The target is acylphosphatase from Oenococcus.

Target sequence: MSLSKKIKDLLHNQPPKTENQDDPAAAISGDGLVRFHLLFSGRVQQVGFRYEAQQLAITLKLTGWVKNLFNGQVEMEIQGQPEKIESLINQLSTVGWIRIDRVERQQLPVDRQEKQFIVTG

Starting nanobody (both chains numbered sequentially): QVQLVESGGGSVQAGGSLRLSCAASGSISDYFRWAWFRQAPGKGREGVAVIFAAGIYADAVKGRFTISQDNAKNTLYLQMNSLKPEDTAMYYCAAKKYGSRGGSRFSPEGYDYWGQGTQVTVSS

The predicted pose of the binder on its target:
Amino acid sequence: MSLSKKIKDLLHNQPPKTENQDDPAAAISGDGLVRFHLLFSGRVQQVGFRYEAQQLAITLKLTGWVKNLFNGQVEMEIQGQPEKIESLINQLSTVGWIRIDRVERQQLPVDRQEKQFIVTG
Amino acid sequence: QVQLVESGGGSVQAGGSLRLSCAASGSISDYFRWAWFRQAPGKGREGVAVIFAAGIYADAVKGRFTISQDNAKNTLYLQMNSLKPEDTAMYYCAAKKYGSRGGSRFSPEGYDYWGQGTQVTVSS
Repeated sequence: MSLSKKIKDLLHNQPPKTENQDDPAAAISGDGLVRFHLLFSGRVQQVGFRYEAQQLAITLKLTGWVKNLFNGQVEMEIQGQPEKIESLINQLSTVGWIRIDRVERQQLPVDRQEKQFIVTG
Repeated sequence: QVQLVESGGGSVQAGGSLRLSCAASGSISDYFRWAWFRQAPGKGREGVAVIFAAGIYADAVKGRFTISQDNAKNTLYLQMNSLKPEDTAMYYCAAKKYGSRGGSRFSPEGYDYWGQGTQVTVSS
């Protein structure tokens, strides 16, 4: 069996694994941490978003960073327990002046050295 | 508005596996949370698996079911292994909008959009 056929068989019709480890670099953490890159669209600038995100992150023990983009989006990397990340985004979406219309999400590898959540721009 | 279409249901013997799919007509990024629910005959609709950052599961299916999504295909999945007759139900895909009213993640009131369902039947 040639190497290319073996690779094709591995990629073709492989059932999804029952494990949560489809992307070992991005999905695996021994302490239950996950990290995401997020792009927020909506009424998310000039409405206190970054300040609220930092305060929520402190309370929820999440680490990462948040900044405004020139195109009107807010960019964030956020890391911690999955349920706490969900809680942060849910609570942001209910802050009176903030309107979140869309969040593009990409899982990233965990940064185990990160200790705080900062506003970077 | 998203439209949700489930597929992959069918009949299987106990111990078997099925993979459900939910095709979404819009972008998955437009919605805060996605879930699978099920409804057995004579019972209410109950939450099975929920995904936002990671999968969260009802106790009855932990270790046997896996929720996942493919954002490029706008498709949500439920891999169901070690199926039991108690898993027999109509399975529904559901989505929650950002900023919509609360509701628990395993309660039907927490979701704004629903598919028509796909039947799963597990025989002894």

Nothing here is measured: all structures and effects on binding are computed predictions.

## Round 1: D30E

Is it true that D30E, in CDR1, leaves binding unaffected? No, predicted binding drops.

The binder's D30 forms a salt bridge with target R102. Glutamate keeps the charge but reaches farther, which may spoil that pairing. The variant cannot be placed reliably on the target, so the cause is uncertain. D30 stays.

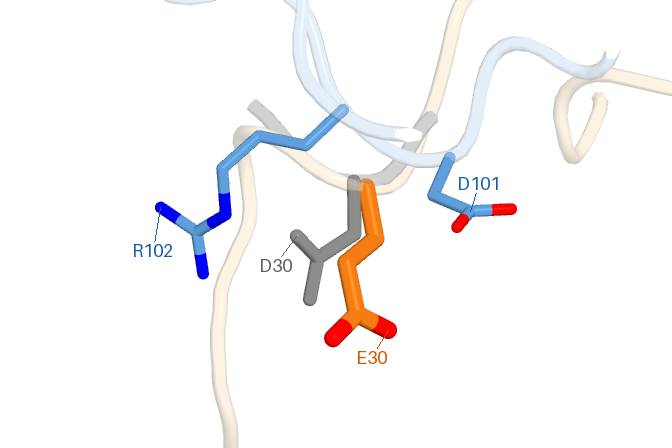
D30E overlaid on the earlier pose, with the old side chain gray, the new one orange, and target D101 and R102 blue. Only one of the repeated predictions is pictured each time, with dashes for its possible hydrogen bonds; the text counts only contacts that most of the models share.

## Round 2: G99T

Consider G99T, in CDR3. Does it raise, lower or preserve binding? It lowers it in the prediction.

The binder's G99 only grazes target S93. A branched side chain may crowd this spot or restrict the loop, but there is no dependable pose to confirm either idea. G99 stays.

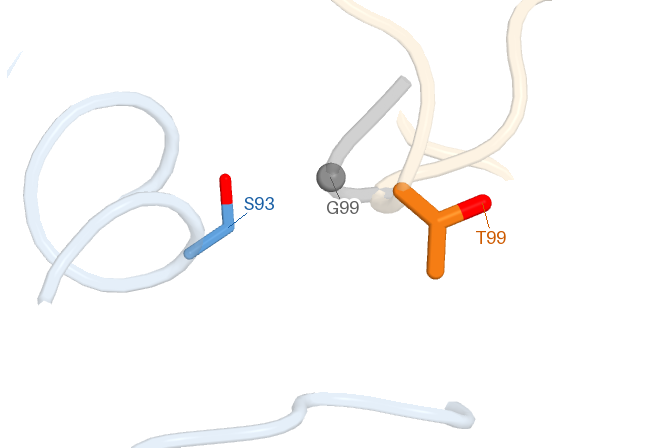
G99T overlaid on the earlier pose, beside target S93.

## Round 3: A53V

Could you say whether A53V, in CDR2, is favourable? Yes, predicted binding improves greatly.

Alanine rests against target F36 and P82. Valine keeps both contacts and reaches I85, probably filling this hydrophobic patch more fully. The binder's F52 gives up its own contact with I85, while F32 and Y98 gain hydrogen bonds to the target. A53V is carried forward.

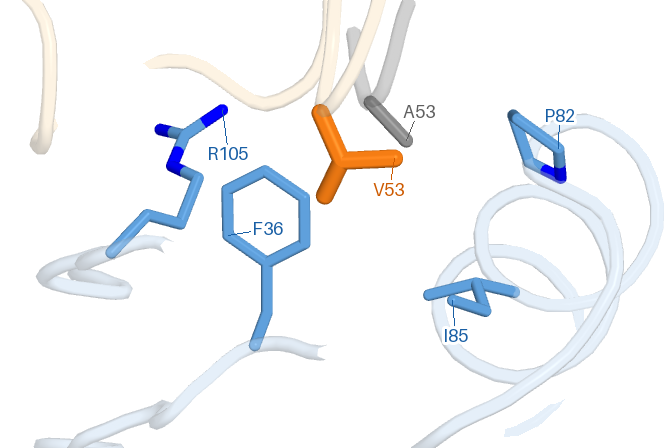
A53V with target F36, P82, I85 and R105.

## Round 4: S29N

True or false: S29N, in CDR1, boosts affinity? True, predicted affinity goes up.

Both residues share a backbone-to-backbone hydrogen bond with target V103 and lie against R102. Asparagine trades packing on target E104 for V103, and the binder's F52 regains target I85. A closer fit along the target strand may explain the gain. S29N is kept.

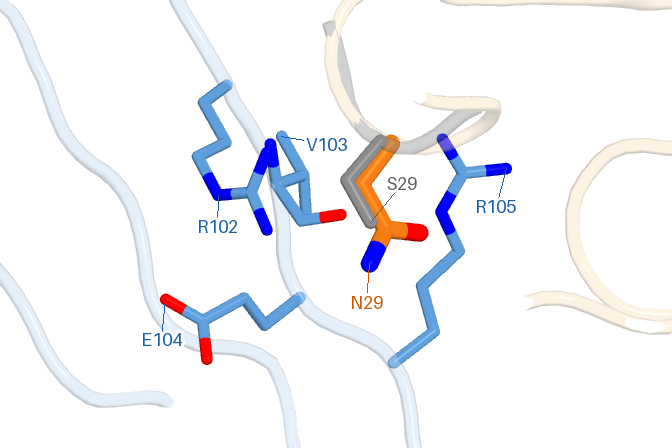
S29N with target R102, V103, E104 and R105.

## Round 5: Y98L

Is there any binding penalty from Y98L, in CDR3? Yes, a large one is predicted.

Tyrosine covers target I100, D101 and V103 and hydrogen-bonds to target R105. Leucine meets only S93 and I100, and its side chain cannot hydrogen-bond. The binder's S27, D30 and Y31 also lose polar contacts, suggesting that tyrosine helps seat CDR1. Y98 stays.

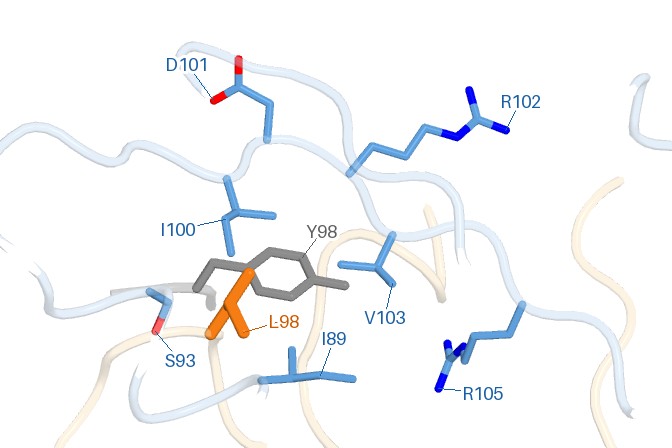
Y98L with target residues including S93, I100, D101, V103 and R105.

## Round 6: F52V

Up, down or flat: where does F52V, in CDR2, take binding? Up, according to the model.

Phenylalanine contacts target I85, E86, I89 and R105. Valine packs against E86 alone but retains the backbone hydrogen bond to target R105. The lost contacts do not explain the gain, though a smaller residue may fit with less strain. F52V joins the best design so far.

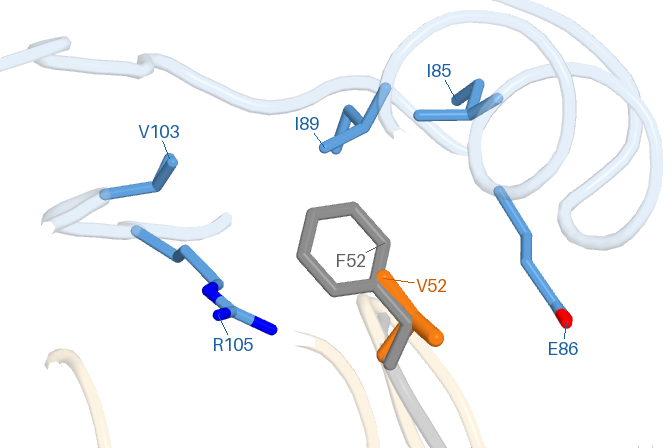
F52V with target I85, E86, I89, V103 and R105.

## Round 7: V53N

Would V53N leave binding unchanged? No, predicted binding falls sharply.

This CDR2 valine nestles against target F36, P82 and I85. Asparagine is similar in size, but burying its polar amide among nonpolar groups is likely to be costly. That remains an inference, since the variant has no trustworthy pose. V53 stays.

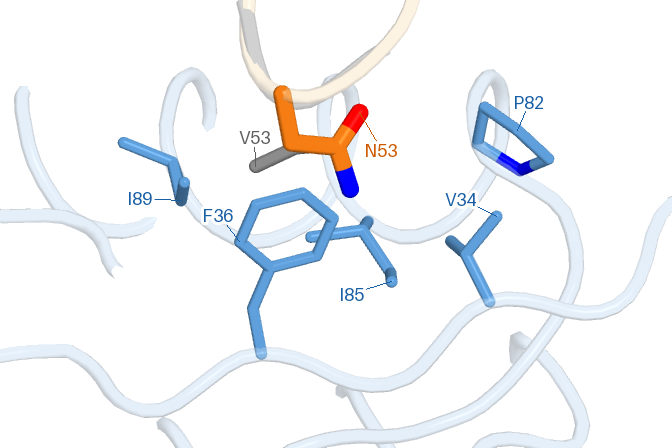
V53N overlaid on the earlier pose, with target V34, F36, P82, I85 and I89.

## Round 8: F32Y

Take F32Y, in CDR1. Does it strengthen, weaken or preserve binding? It is predicted to weaken it greatly.

Phenylalanine lies against the target's helical residues E86, I89 and N90, and its backbone hydrogen-bonds to target R105. Tyrosine merely brushes that arginine. The binder shifts, and its S27, N29 and D30 lose contacts with target R102. The added hydroxyl may lack room or a bonding partner. F32 stays.

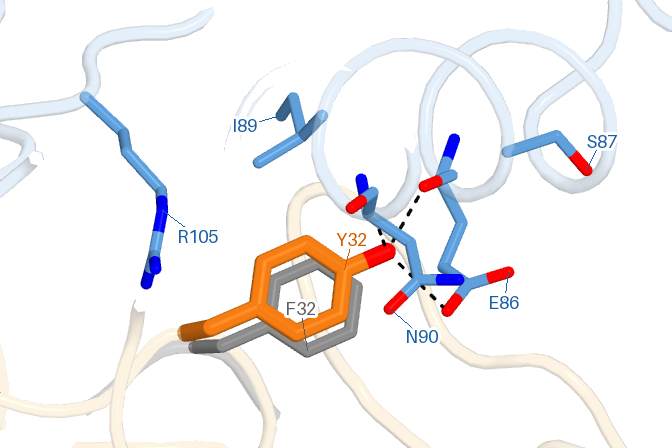
F32Y with target E86, S87, I89, N90 and R105.

## Round 9: N29E

Is N29E, in CDR1, a favourable mutation? It is predicted to be about neutral.

Glutamate preserves the backbone pairing with target V103, though it no longer packs there. It adds a salt bridge to target R102 and a hydrogen bond to the backbone of target R105, but also brings negative charge near target E104. These effects may cancel. N29 stays.

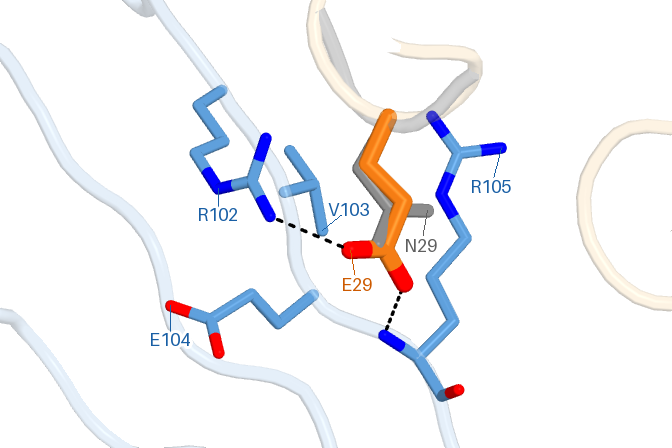
N29E with target R102, V103, E104 and R105.

## Round 10: G99Q

True or false: G99Q, in CDR3, increases affinity? False, computed affinity drops steeply.

In the best design so far, the glycine backbone hydrogen-bonds to target S93. Glutamine bonds to the backbones of target S93 and I100, but the binder moves and N29 loses its backbone pairing with target V103. Together with G99T, this suggests that the position needs glycine's small size or flexibility. G99 stays.

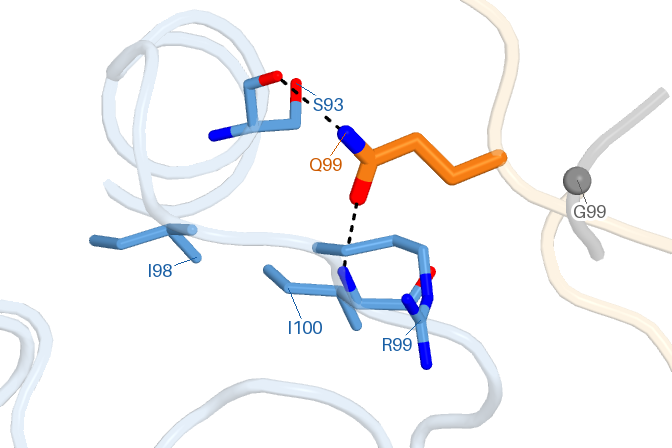
G99Q with the old binder overlaid on the new pose, near target S93, I98, R99 and I100.

## Round 11: Y98L

Does Y98L carry a penalty now that the binder has V52? Yes, the predicted penalty is again large.

Here tyrosine lies along target I100 through V103 and hydrogen-bonds to the V103 backbone and target R105. Leucine retains only packing against V103, and the pose changes. The smaller residue at binder position 52 apparently does nothing to make tyrosine dispensable. Y98 stays.

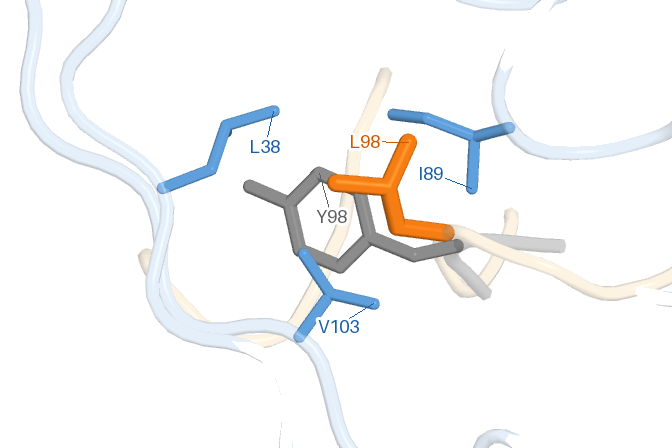
Y98L with the old binder overlaid on the new pose, near target L38, I89 and V103.

## Round 12: Y98K

Does binding go up, go down or stay flat with Y98K? Far down, in the prediction.

Tyrosine's broad contact with the strand gives way to a glancing touch between lysine and target D101, with no salt bridge. The binder shifts and loses its backbone pairing with target V103. A flexible, charged chain seems a poor substitute for the ring and its hydroxyl. Y98 stays.

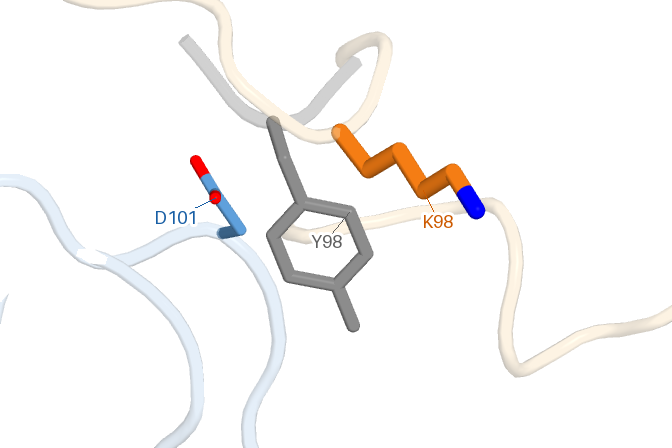
Y98K with the old binder overlaid on the new pose, beside target D101.

## Round 13: R105Y

Is binding unaffected by R105Y, in the binder's CDR3? No, it is expected to be much weaker.

The binder's arginine rests on target E83 and forms a salt bridge with E86. Tyrosine instead bonds to the E86 backbone and touches target N90, in an altered pose that breaks the pairing with target V103. Losing positive charge beside this acidic patch is a plausible cause. The arginine stays.

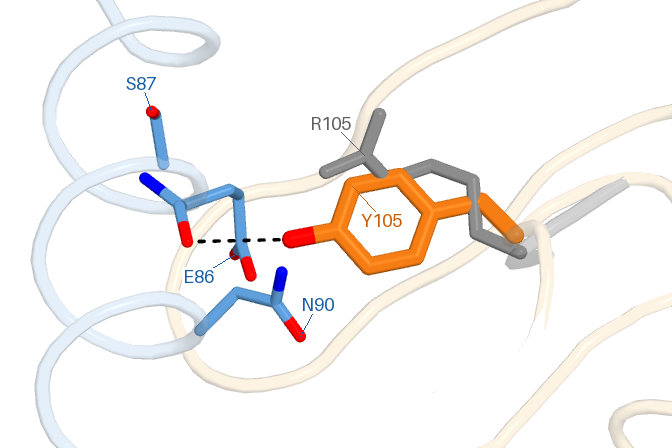
Binder R105Y with the old binder overlaid on the new pose, near target E86, S87 and N90.

## Round 14: V52W

Consider V52W, in CDR2. Is binding raised, lowered or preserved? Modelled binding is greatly lowered.

Valine packs against target E86 alone, while tryptophan also reaches target I85, I89 and R105. However, the pose shifts, the binder's V53 loses target I85, and its S27 and F32 lose hydrogen bonds. Since valine also outperforms phenylalanine, bulk here probably disturbs the surrounding fit. V52 stays.

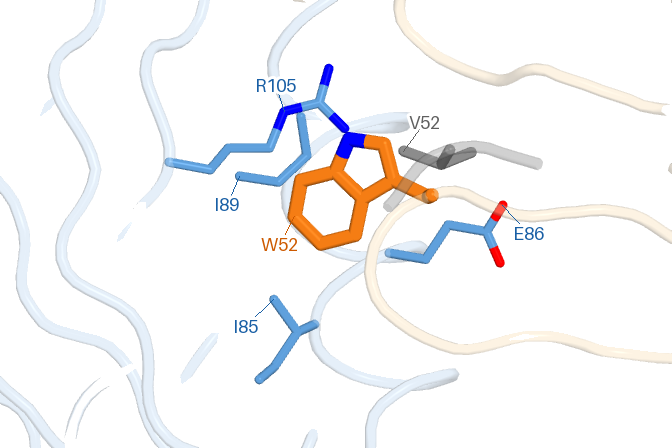
V52W with target I85, E86, I89 and R105.

## Round 15: F32L

Would you call F32L, in CDR1, favourable? Neither favourable nor harmful: predicted binding is about the same.

Leucine loses contact with target E86 but keeps I89, N90 and the backbone hydrogen bond to target R105. The binder's R33, Y98 and R105 gain contacts that may compensate. Alongside F32Y, this suggests that nonpolar character matters more here than an aromatic ring. F32 stays.

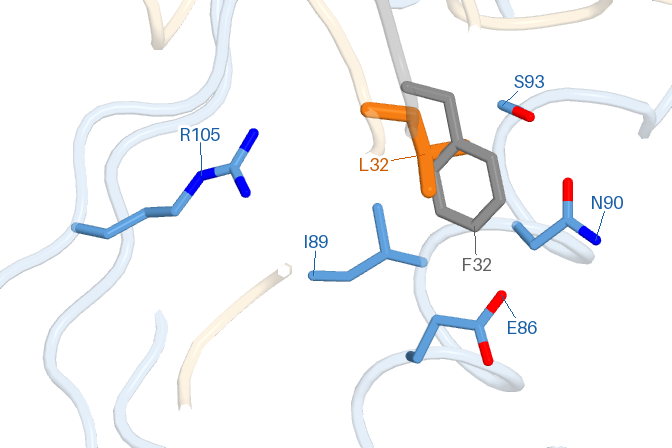
F32L with target E86, I89, N90, S93 and R105.

## What this target wants

The best design overall carries S29N, F52V and A53V, and is predicted to bind far better than the starting nanobody, with a confidently modelled interface.

Final sequence: QVQLVESGGGSVQAGGSLRLSCAASGSINDYFRWAWFRQAPGKGREGVAVIVVAGIYADAVKGRFTISQDNAKNTLYLQMNSLKPEDTAMYYCAAKKYGSRGGSRFSPEGYDYWGQGTQVTVSS

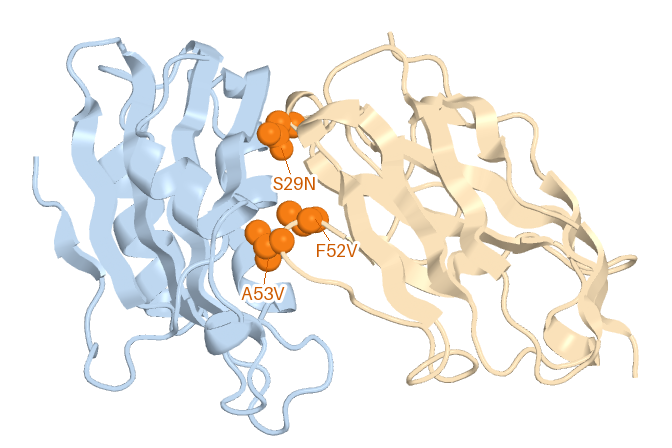
The final complex, with the target pale blue, the binder pale orange, and the side chains from S29N, F52V and A53V as orange spheres.

Along the target strand from I100 to R105, the predictions favour tyrosine at binder position 98, for packing and hydrogen bonds, and aspartate at 30, facing target R102. Asparagine or glutamate at binder position 29 supports the backbone pairing with target V103.

On the helical surface, they favour valine at binder position 53, against target P82, I85 and nearby F36, with a compact valine at 52 and a nonpolar phenylalanine or leucine at 32. The binder's R33 and R105 both pair with target E86, though only R105 is tested by mutation. Glycine is preferred at binder position 99, beside target S93.

The predictions argue against giving the binder a longer acid at 30, a ring hydroxyl at 32, large aromatics at 52 or a polar amide at 53. They also disfavour leucine or lysine at 98, threonine or glutamine at 99, and tyrosine at 105. Extra contacts at one position appear to be a poor trade when they displace the rest of the binder.